# Mutating a minibinder against a putative quinol monooxygenase

The target is a putative quinol monooxygenase from Eubacteriales.

Target sequence: MSQSVITLNVIYTLKPGMASAFLNALAEDGVLDRIRQEAGCLQYEMFAAADTPDRLLLAEQWDSQANMDAHVAGPHFKTMQSIEGLHVDGVEVRRFDPPKD

Starting binder: NDYFYPDPSEEELELRIEPNLNAYRRLFTYLYQGGLSDELMDEVYEDGMEFFKDNPEARERVKEYYREYEEAKQ

Folding the sequences together gives this model.
Amino acid sequence: MSQSVITLNVIYTLKPGMASAFLNALAEDGVLDRIRQEAGCLQYEMFAAADTPDRLLLAEQWDSQANMDAHVAGPHFKTMQSIEGLHVDGVEVRRFDPPKD
Amino acid sequence: NDYFYPDPSEEELELRIEPNLNAYRRLFTYLYQGGLSDELMDEVYEDGMEFFKDNPEARERVKEYYREYEEAKQ
């Protein structure tokens, strides 16, 4: 089992009424699929909050800090930031490191 | 560096001040709370300072966002 798996829960607060537009922009661009193909990307999935409009969870898992750093320095993360700029008011990130034996 | 317009006109830059400030704030938050390296934090800071090179008020706001996380590290 991988020993360096890093989990991020990225919680987005969208501008009012913008969640569908945000998800559509991501789908039209295809950036989520490109990120999923990056080295070390184990999960990159968007979930909608069932009871809270305009709140989304991006679930990320990376197999190492090095691959996560490379993702953030890379072009697809920049594309994510650009699409976020049109739709997102705020972000919160919760990081979970692998358990120790 | 320009996520929306690589060489924005003066009019385009004015329309993008608040959205770009919010973009830098979100990015600092992601890097800090996500546990990314201090090197990436510094790179984003330098990028924001260059992006707003002709806007002293915006540069101060980028500095404020950056300092929030520097102080939290202590």

All structures and binding changes here are computational predictions, not experimental observations.

## Round 1: Tyr30 to Arg, Leu40 to Ile

This pair of binder mutations scores far below the starting design, and the model cannot place the variant reliably. Tyr30 originally sits against the target's Leu8, Val10, Phe77 and Val93 and hydrogen-bonds to its Glu60, while Leu40 touches target Val72. Arginine probably suits that greasy pocket poorly, though either mutation could be responsible.

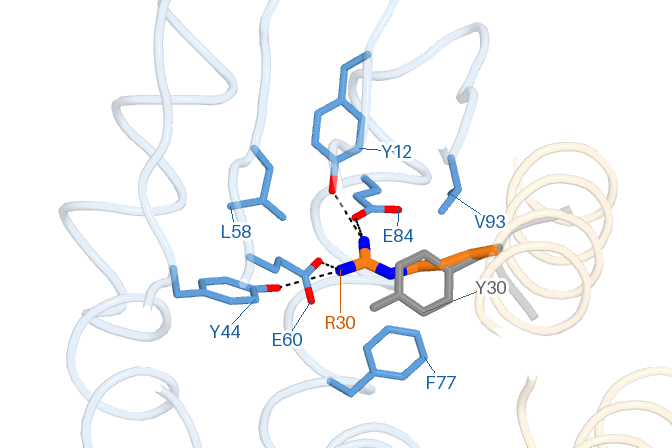
Tyr30 to Arg near target Glu60, Phe77 and Val93, with the old side chain gray, the new one orange and target residues blue. These views use one predicted model apiece and draw its polar contacts as dashes; the text counts only contacts that most of the models share.

## Round 2: Leu27 to Thr, Gly35 to Ala, Leu36 to Ile, Leu40 to Phe

The variant comes out far behind in the prediction, with no dependable binding mode. In the starting design, Leu27 meets target Phe77 and Gln81, Gly35's backbone hydrogen-bonds to target Gln65 and Arg95, and Leu36 covers target Met68, Asp69 and Val72. Alanine and a beta-branched isoleucine might strain this loop.

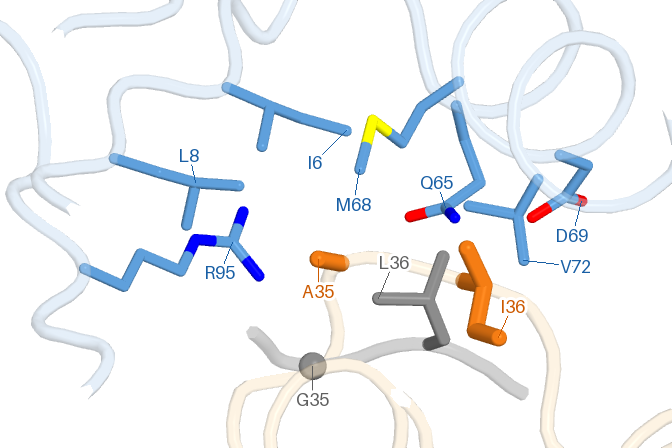
Leu36 to Ile and Gly35 to Ala near target Gln65, Met68 and Arg95.

## Round 3: Ala23 to Pro, Arg25 to Pro, Leu27 to Ile, Gly35 to Met

A much weaker binder is expected, and its position is uncertain. Neither Ala23 nor Arg25 holds a steady contact, but both lie in the first helix, where prolines would interrupt backbone hydrogen bonding. Methionine may also crowd the Gly35 loop.

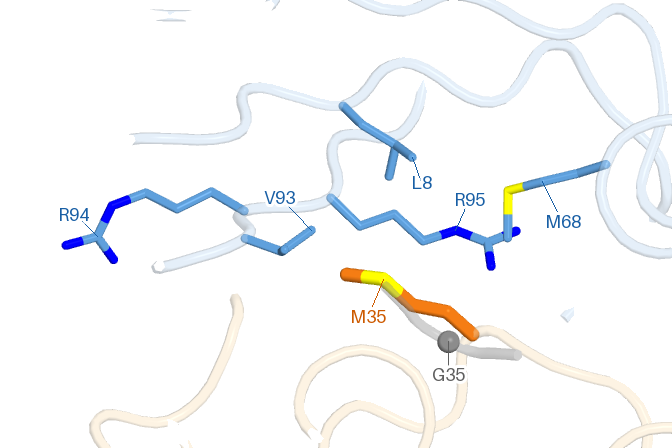
Gly35 to Met near target Met68, Val93 and Arg95.

## Round 4: Tyr3 to Trp, Leu40 to Asp

By the model, this variant is far less likely to bind, and no convincing complex emerges. Tyr3 only grazes target Ser82. Aspartate is the more plausible problem, bringing a negative charge to a hydrophobic contact with target Val72, close to the target's Asp69.

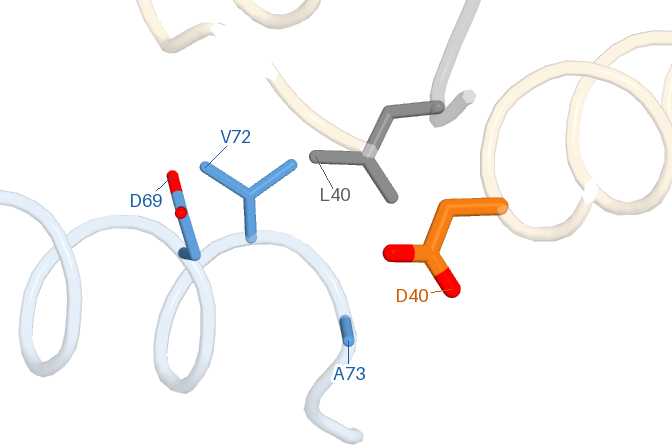
Leu40 to Asp near target Asp69, Val72 and Ala73.

## Round 5: Thr29 to Val, Leu31 to Met, Ser37 to Met, Leu40 to Ile

The modelled interface deteriorates sharply, leaving no trustworthy arrangement. Thr29 and Leu40 originally rest on target Val91 and Val72, while Leu31 and Ser37 only brush the surface. These are mostly mild substitutions, and the contacts do not explain so large a drop.

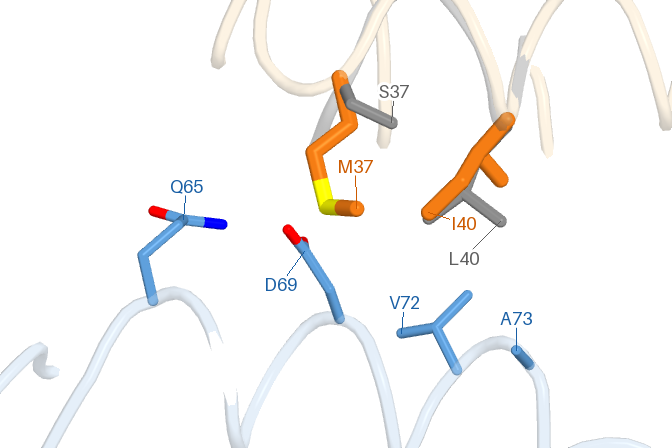
Leu40 to Ile and Ser37 to Met near target Asp69 and Val72, with the variant overlaid on the earlier pose.

## Round 6: Tyr3 to His, Asn22 to Gln, Thr29 to Lys, Leu40 to Pro

This set scores below the starting design. Lys29 keeps the contact with target Val91, hydrogen-bonds to its backbone and forms a salt bridge with target Glu92, and Pro40 still touches target Val72. However, Gln22 loses asparagine's hydrogen bond to the target's Val88 backbone, and His3 makes no lasting contact. Binder Arg26 picks up that backbone but leaves target Glu84, and Tyr30 slips off target Leu8. The new polar bonds apparently do not cover the losses.

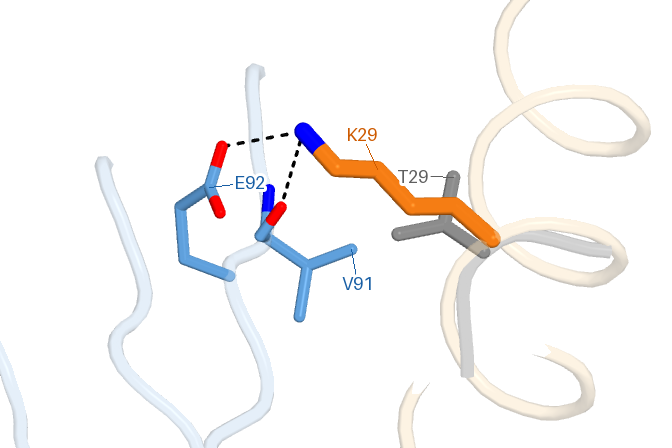
Thr29 to Lys beside target Val91 and Glu92.

## Round 7: Tyr30 to Ile, Leu40 to Trp

The prediction puts this pair far behind, without a settled placement. Isoleucine is hydrophobic, but lacks tyrosine's reach and its hydroxyl for target Glu60. Tryptophan also adds bulk beside target Val72, so the blame cannot be divided.

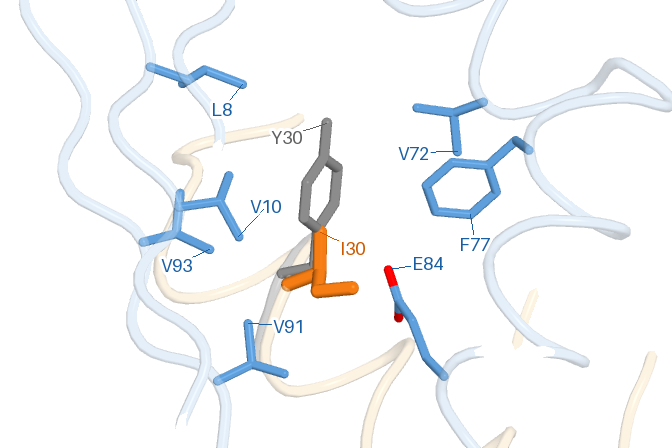
Tyr30 to Ile among target Leu8, Val10, Phe77 and Val93.

## Round 8: Gln33 to Asp

This single mutation is expected to give a weaker binder. Aspartate still touches target Val93 but loses glutamine's hydrogen bond to its backbone. The shorter side chain has no amide to donate that bond, and its charge may be unwelcome near target Glu92.

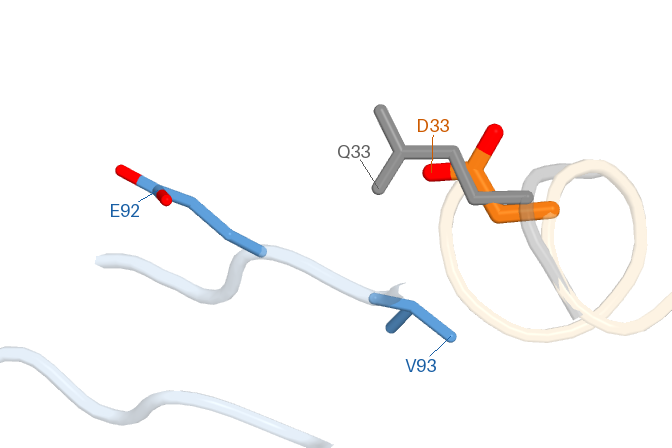
Gln33 to Asp beside target Glu92 and Val93.

## Round 9: Gly34 to Phe, Leu40 to Lys

The variant scores far below the starting design and cannot be positioned with confidence. Gly34 ends the first helix with a backbone hydrogen bond to target Arg95, a close approach that a phenyl ring could block. Lysine also puts a charge at the contact with target Val72.

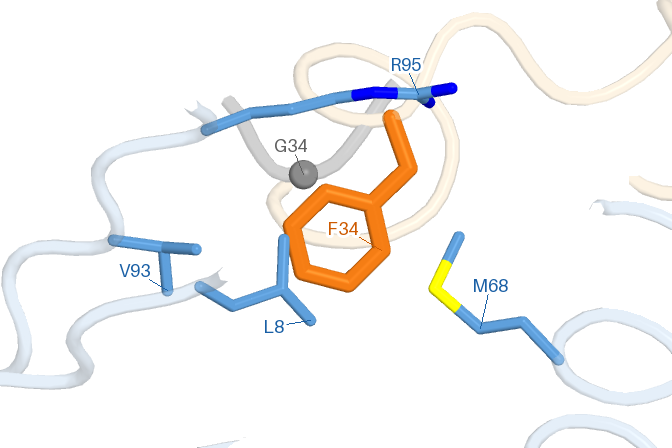
Gly34 to Phe near target Leu8, Met68, Val93 and Arg95.

## Round 10: Ser37 to Tyr

Binding becomes far less likely by the model, which finds no reliable complex. Ser37 only skims target Asp69, so contacts explain little. Serine often caps the start of a helix, and it may be supporting the binder's second helix here.

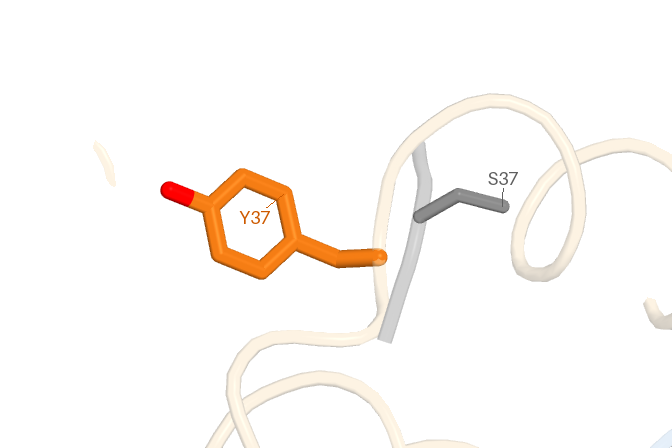
Ser37 to Tyr, with no target residue near enough to be drawn.

## Round 11: Leu27 to Ser, Val44 to Lys

This pair comes out far ahead in the prediction and becomes the best design so far. Ser27 gives up leucine's contact with target Phe77 but hydrogen-bonds to target Gln81. Lys44 bonds to the same glutamine from the second helix, where valine had no steady contact.

Nearby, binder Pro19 now meets target Leu86, and Asn22 gains a bond to the target's Gly85 backbone, while Arg26 leaves target Glu84 and Val88. Polar partners for Gln81 and a reseated first helix may both help, but neither mutation is tested alone.

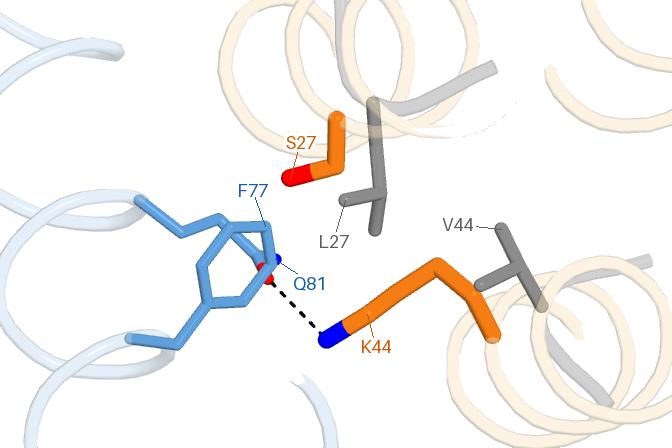
Leu27 to Ser and Val44 to Lys beside target Phe77 and Gln81.

## Round 12: Pro19 to Ser

The modelled interface deteriorates greatly relative to the round 11 design. Serine trades proline's contact with target Leu86 for a hydrogen bond to the target's Gly85 backbone. Binder Asn22 loses its bonds to the backbone of target Gly85 and Val88, although Arg26 regains its salt bridge with target Glu84. In this setting, serine seems to displace a more useful arrangement.

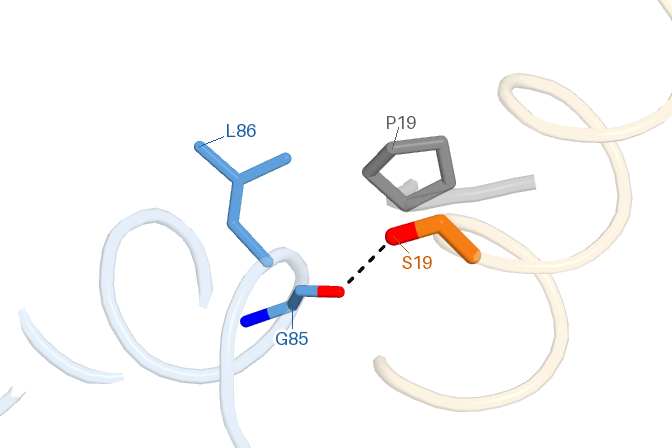
Pro19 to Ser beside target Gly85 and Leu86.

## Round 13: Pro19 to Val, Tyr24 to Phe, Tyr30 to Ile, Leu40 to Ala

These mutations score far below the best design so far, and the binding mode is unresolved. Tyr30's pocket now includes target Met68, and removing the ring is again a likely cause. The other mutations alter contacts with target Leu86, Gln81 and Asp69 and may contribute.

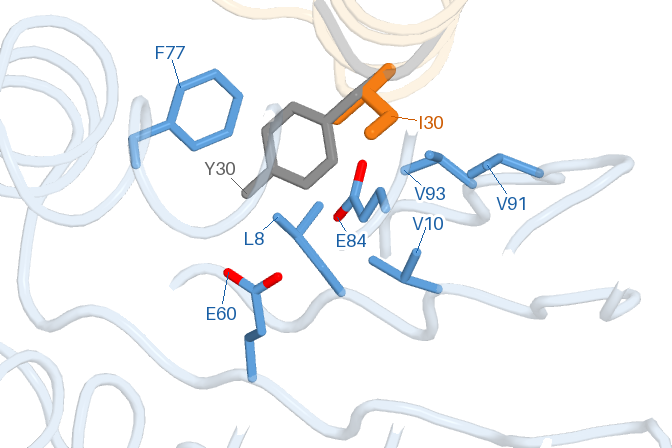
Tyr30 to Ile among target Leu8, Val10, Glu60 and Phe77.

## Round 14: Ala23 to Gly

The variant is expected to be a stronger binder, and Gly23 is carried forward. Alanine leans on target Gln81, whereas glycine only lightly touches it and target Gly85. Binder Ser27 gains contact with target Phe77. Glycine usually costs helix stability, but losing the methyl group may let this helix settle closer.

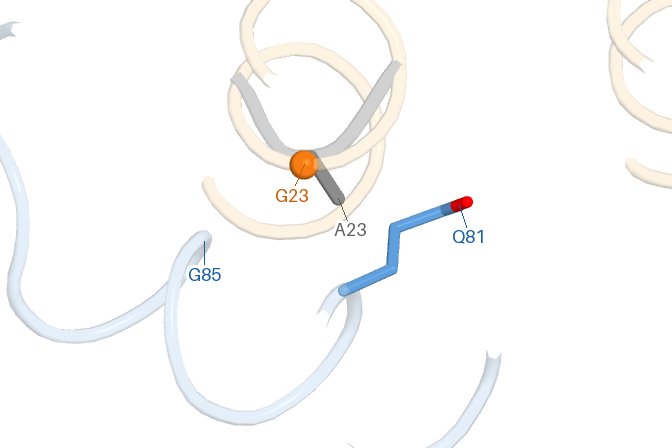
Ala23 to Gly beside target Gln81 and Gly85.

## Round 15: Pro19 to Ile, Gly23 to Ala, Tyr24 to Asp, Leu40 to Trp

This combination falls far behind the round 14 design in the prediction, with no credible placement. It undoes the helpful glycine, removes the Tyr24 ring from target Gln81, and changes the side chains facing target Leu86 and Asp69. No single cause can be picked out.

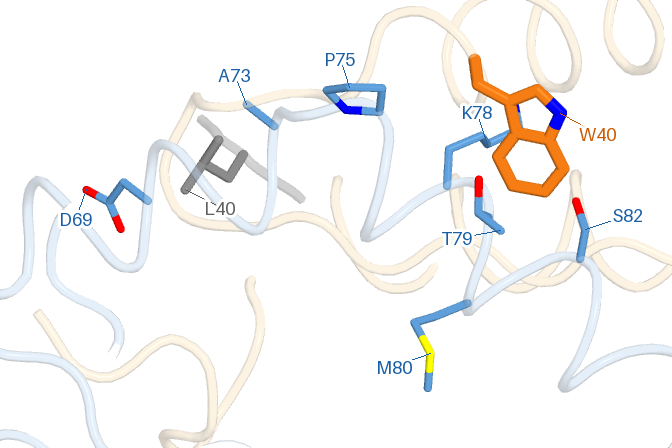
Leu40 to Trp near target Asp69, Ala73 and Lys78, with the variant overlaid on the earlier pose.

## Round 16: Phe4 to Trp, Tyr30 to Trp, Leu31 to Tyr, Gly34 to Thr

The model rates this variant much less likely to bind and gives it no firm position. Phe4 has no steady contact, but the other mutations enlarge residues already fitted to the target: Tyr30 in its pocket, Leu31 against target Val72 and Phe77, and Gly34 beside target Arg95. Overcrowding is a reasonable guess.

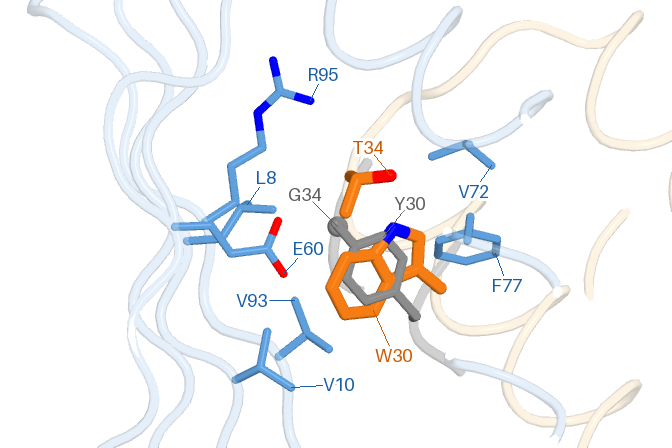
Tyr30 to Trp and Gly34 to Thr near target Glu60, Phe77 and Arg95.

## Round 17: Arg26 to Leu

This mutation scores far below the best design so far, and the complex becomes uncertain. Arg26 lies along target Gly90 and Val91 and hydrogen-bonds to the target's Asp89 backbone. Leucine's side chain cannot make that bond, which may matter when nothing replaces it.

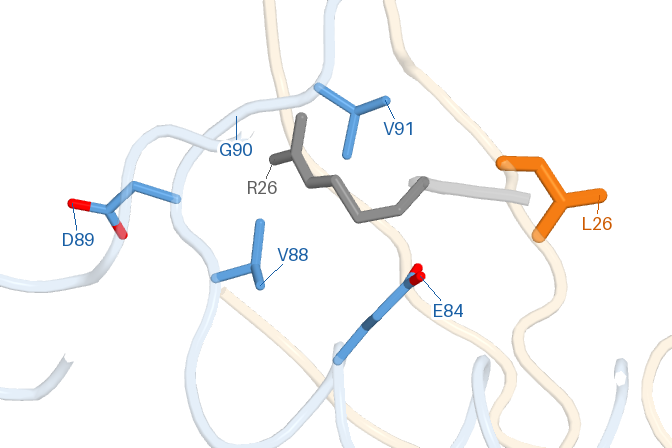
Arg26 to Leu near target Asp89, Gly90 and Val91, with the variant overlaid on the earlier pose.

## Round 18: Pro19 to Ser, Arg26 to Leu, Ser27 to Ala, Leu36 to Met

The modelled interface improves over the round 14 design, and all four mutations are kept. Leu26 spreads across target Glu84, Val88, Gly90 and Val91, while binder Arg25 takes over the bond to the target's Asp89 backbone. Ser19 now retains the contact with target Leu86. Ala27 loses serine's hydrogen bond but still meets target Phe77 and Gln81, and Met36 keeps target Met68 while releasing Val72.

Ser19 and Leu26 each score far worse alone, so their effects evidently depend on their surroundings. The handover to Arg25 is a plausible part of the rescue, but no one mutation can take the credit.

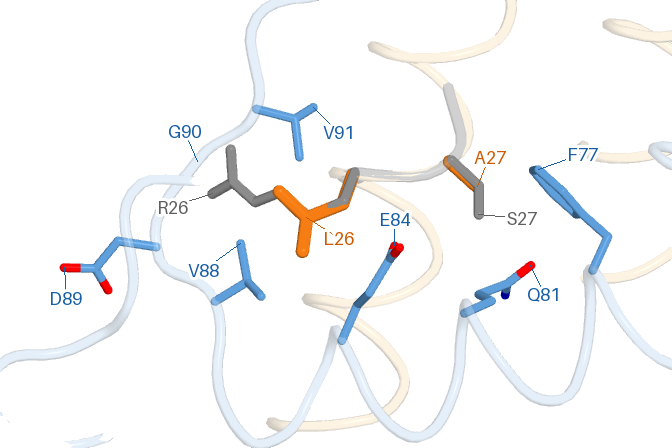
Arg26 to Leu and Ser27 to Ala near target Phe77, Gln81, Val88 and Val91.

## What this target wants from a binder

The round 18 design is the best overall, far ahead of the start in the prediction and with a confidently modelled interface.

Final binder: NDYFYPDPSEEELELRIESNLNGYRLAFTYLYQGGMSDELMDEKYEDGMEFFKDNPEARERVKEYYREYEEAKQ

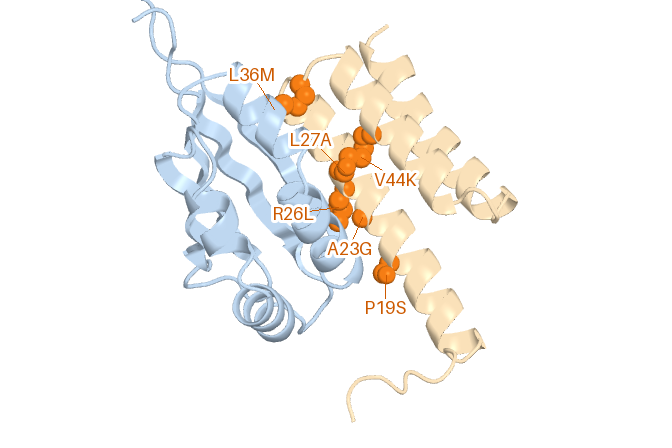
The final complex, with the target pale blue, the binder pale orange and side chains that differ from the start as orange spheres.

The predictions favor keeping Tyr30, with its ring against target Leu8, Val10, Phe77 and Val93 and its hydroxyl reaching target Glu60. Every replacement scores far worse, though always alongside other mutations. Leu26 and Leu31 extend the hydrophobic surface, with Leu26 favored only in the final combination.

Around that core, the model favors hydrogen bonds to the target's backbone: Asn22 to target Gly85 and Val88, Arg25 to target Asp89, and Gln33 to target Val93. Facing the target helix that carries Phe77 and Gln81, it favors glycine at binder position 23 and serine or alanine at 27. From the second helix, Lys44 bonds to target Gln81, and Asp47 forms a salt bridge with target Lys78.

The predictions disfavor aspartate at binder position 33 and tyrosine at 37. On the weaker evidence of combined mutations, they also argue against prolines in the middle of the first helix and against replacing Gly34, Gly35 or Leu40.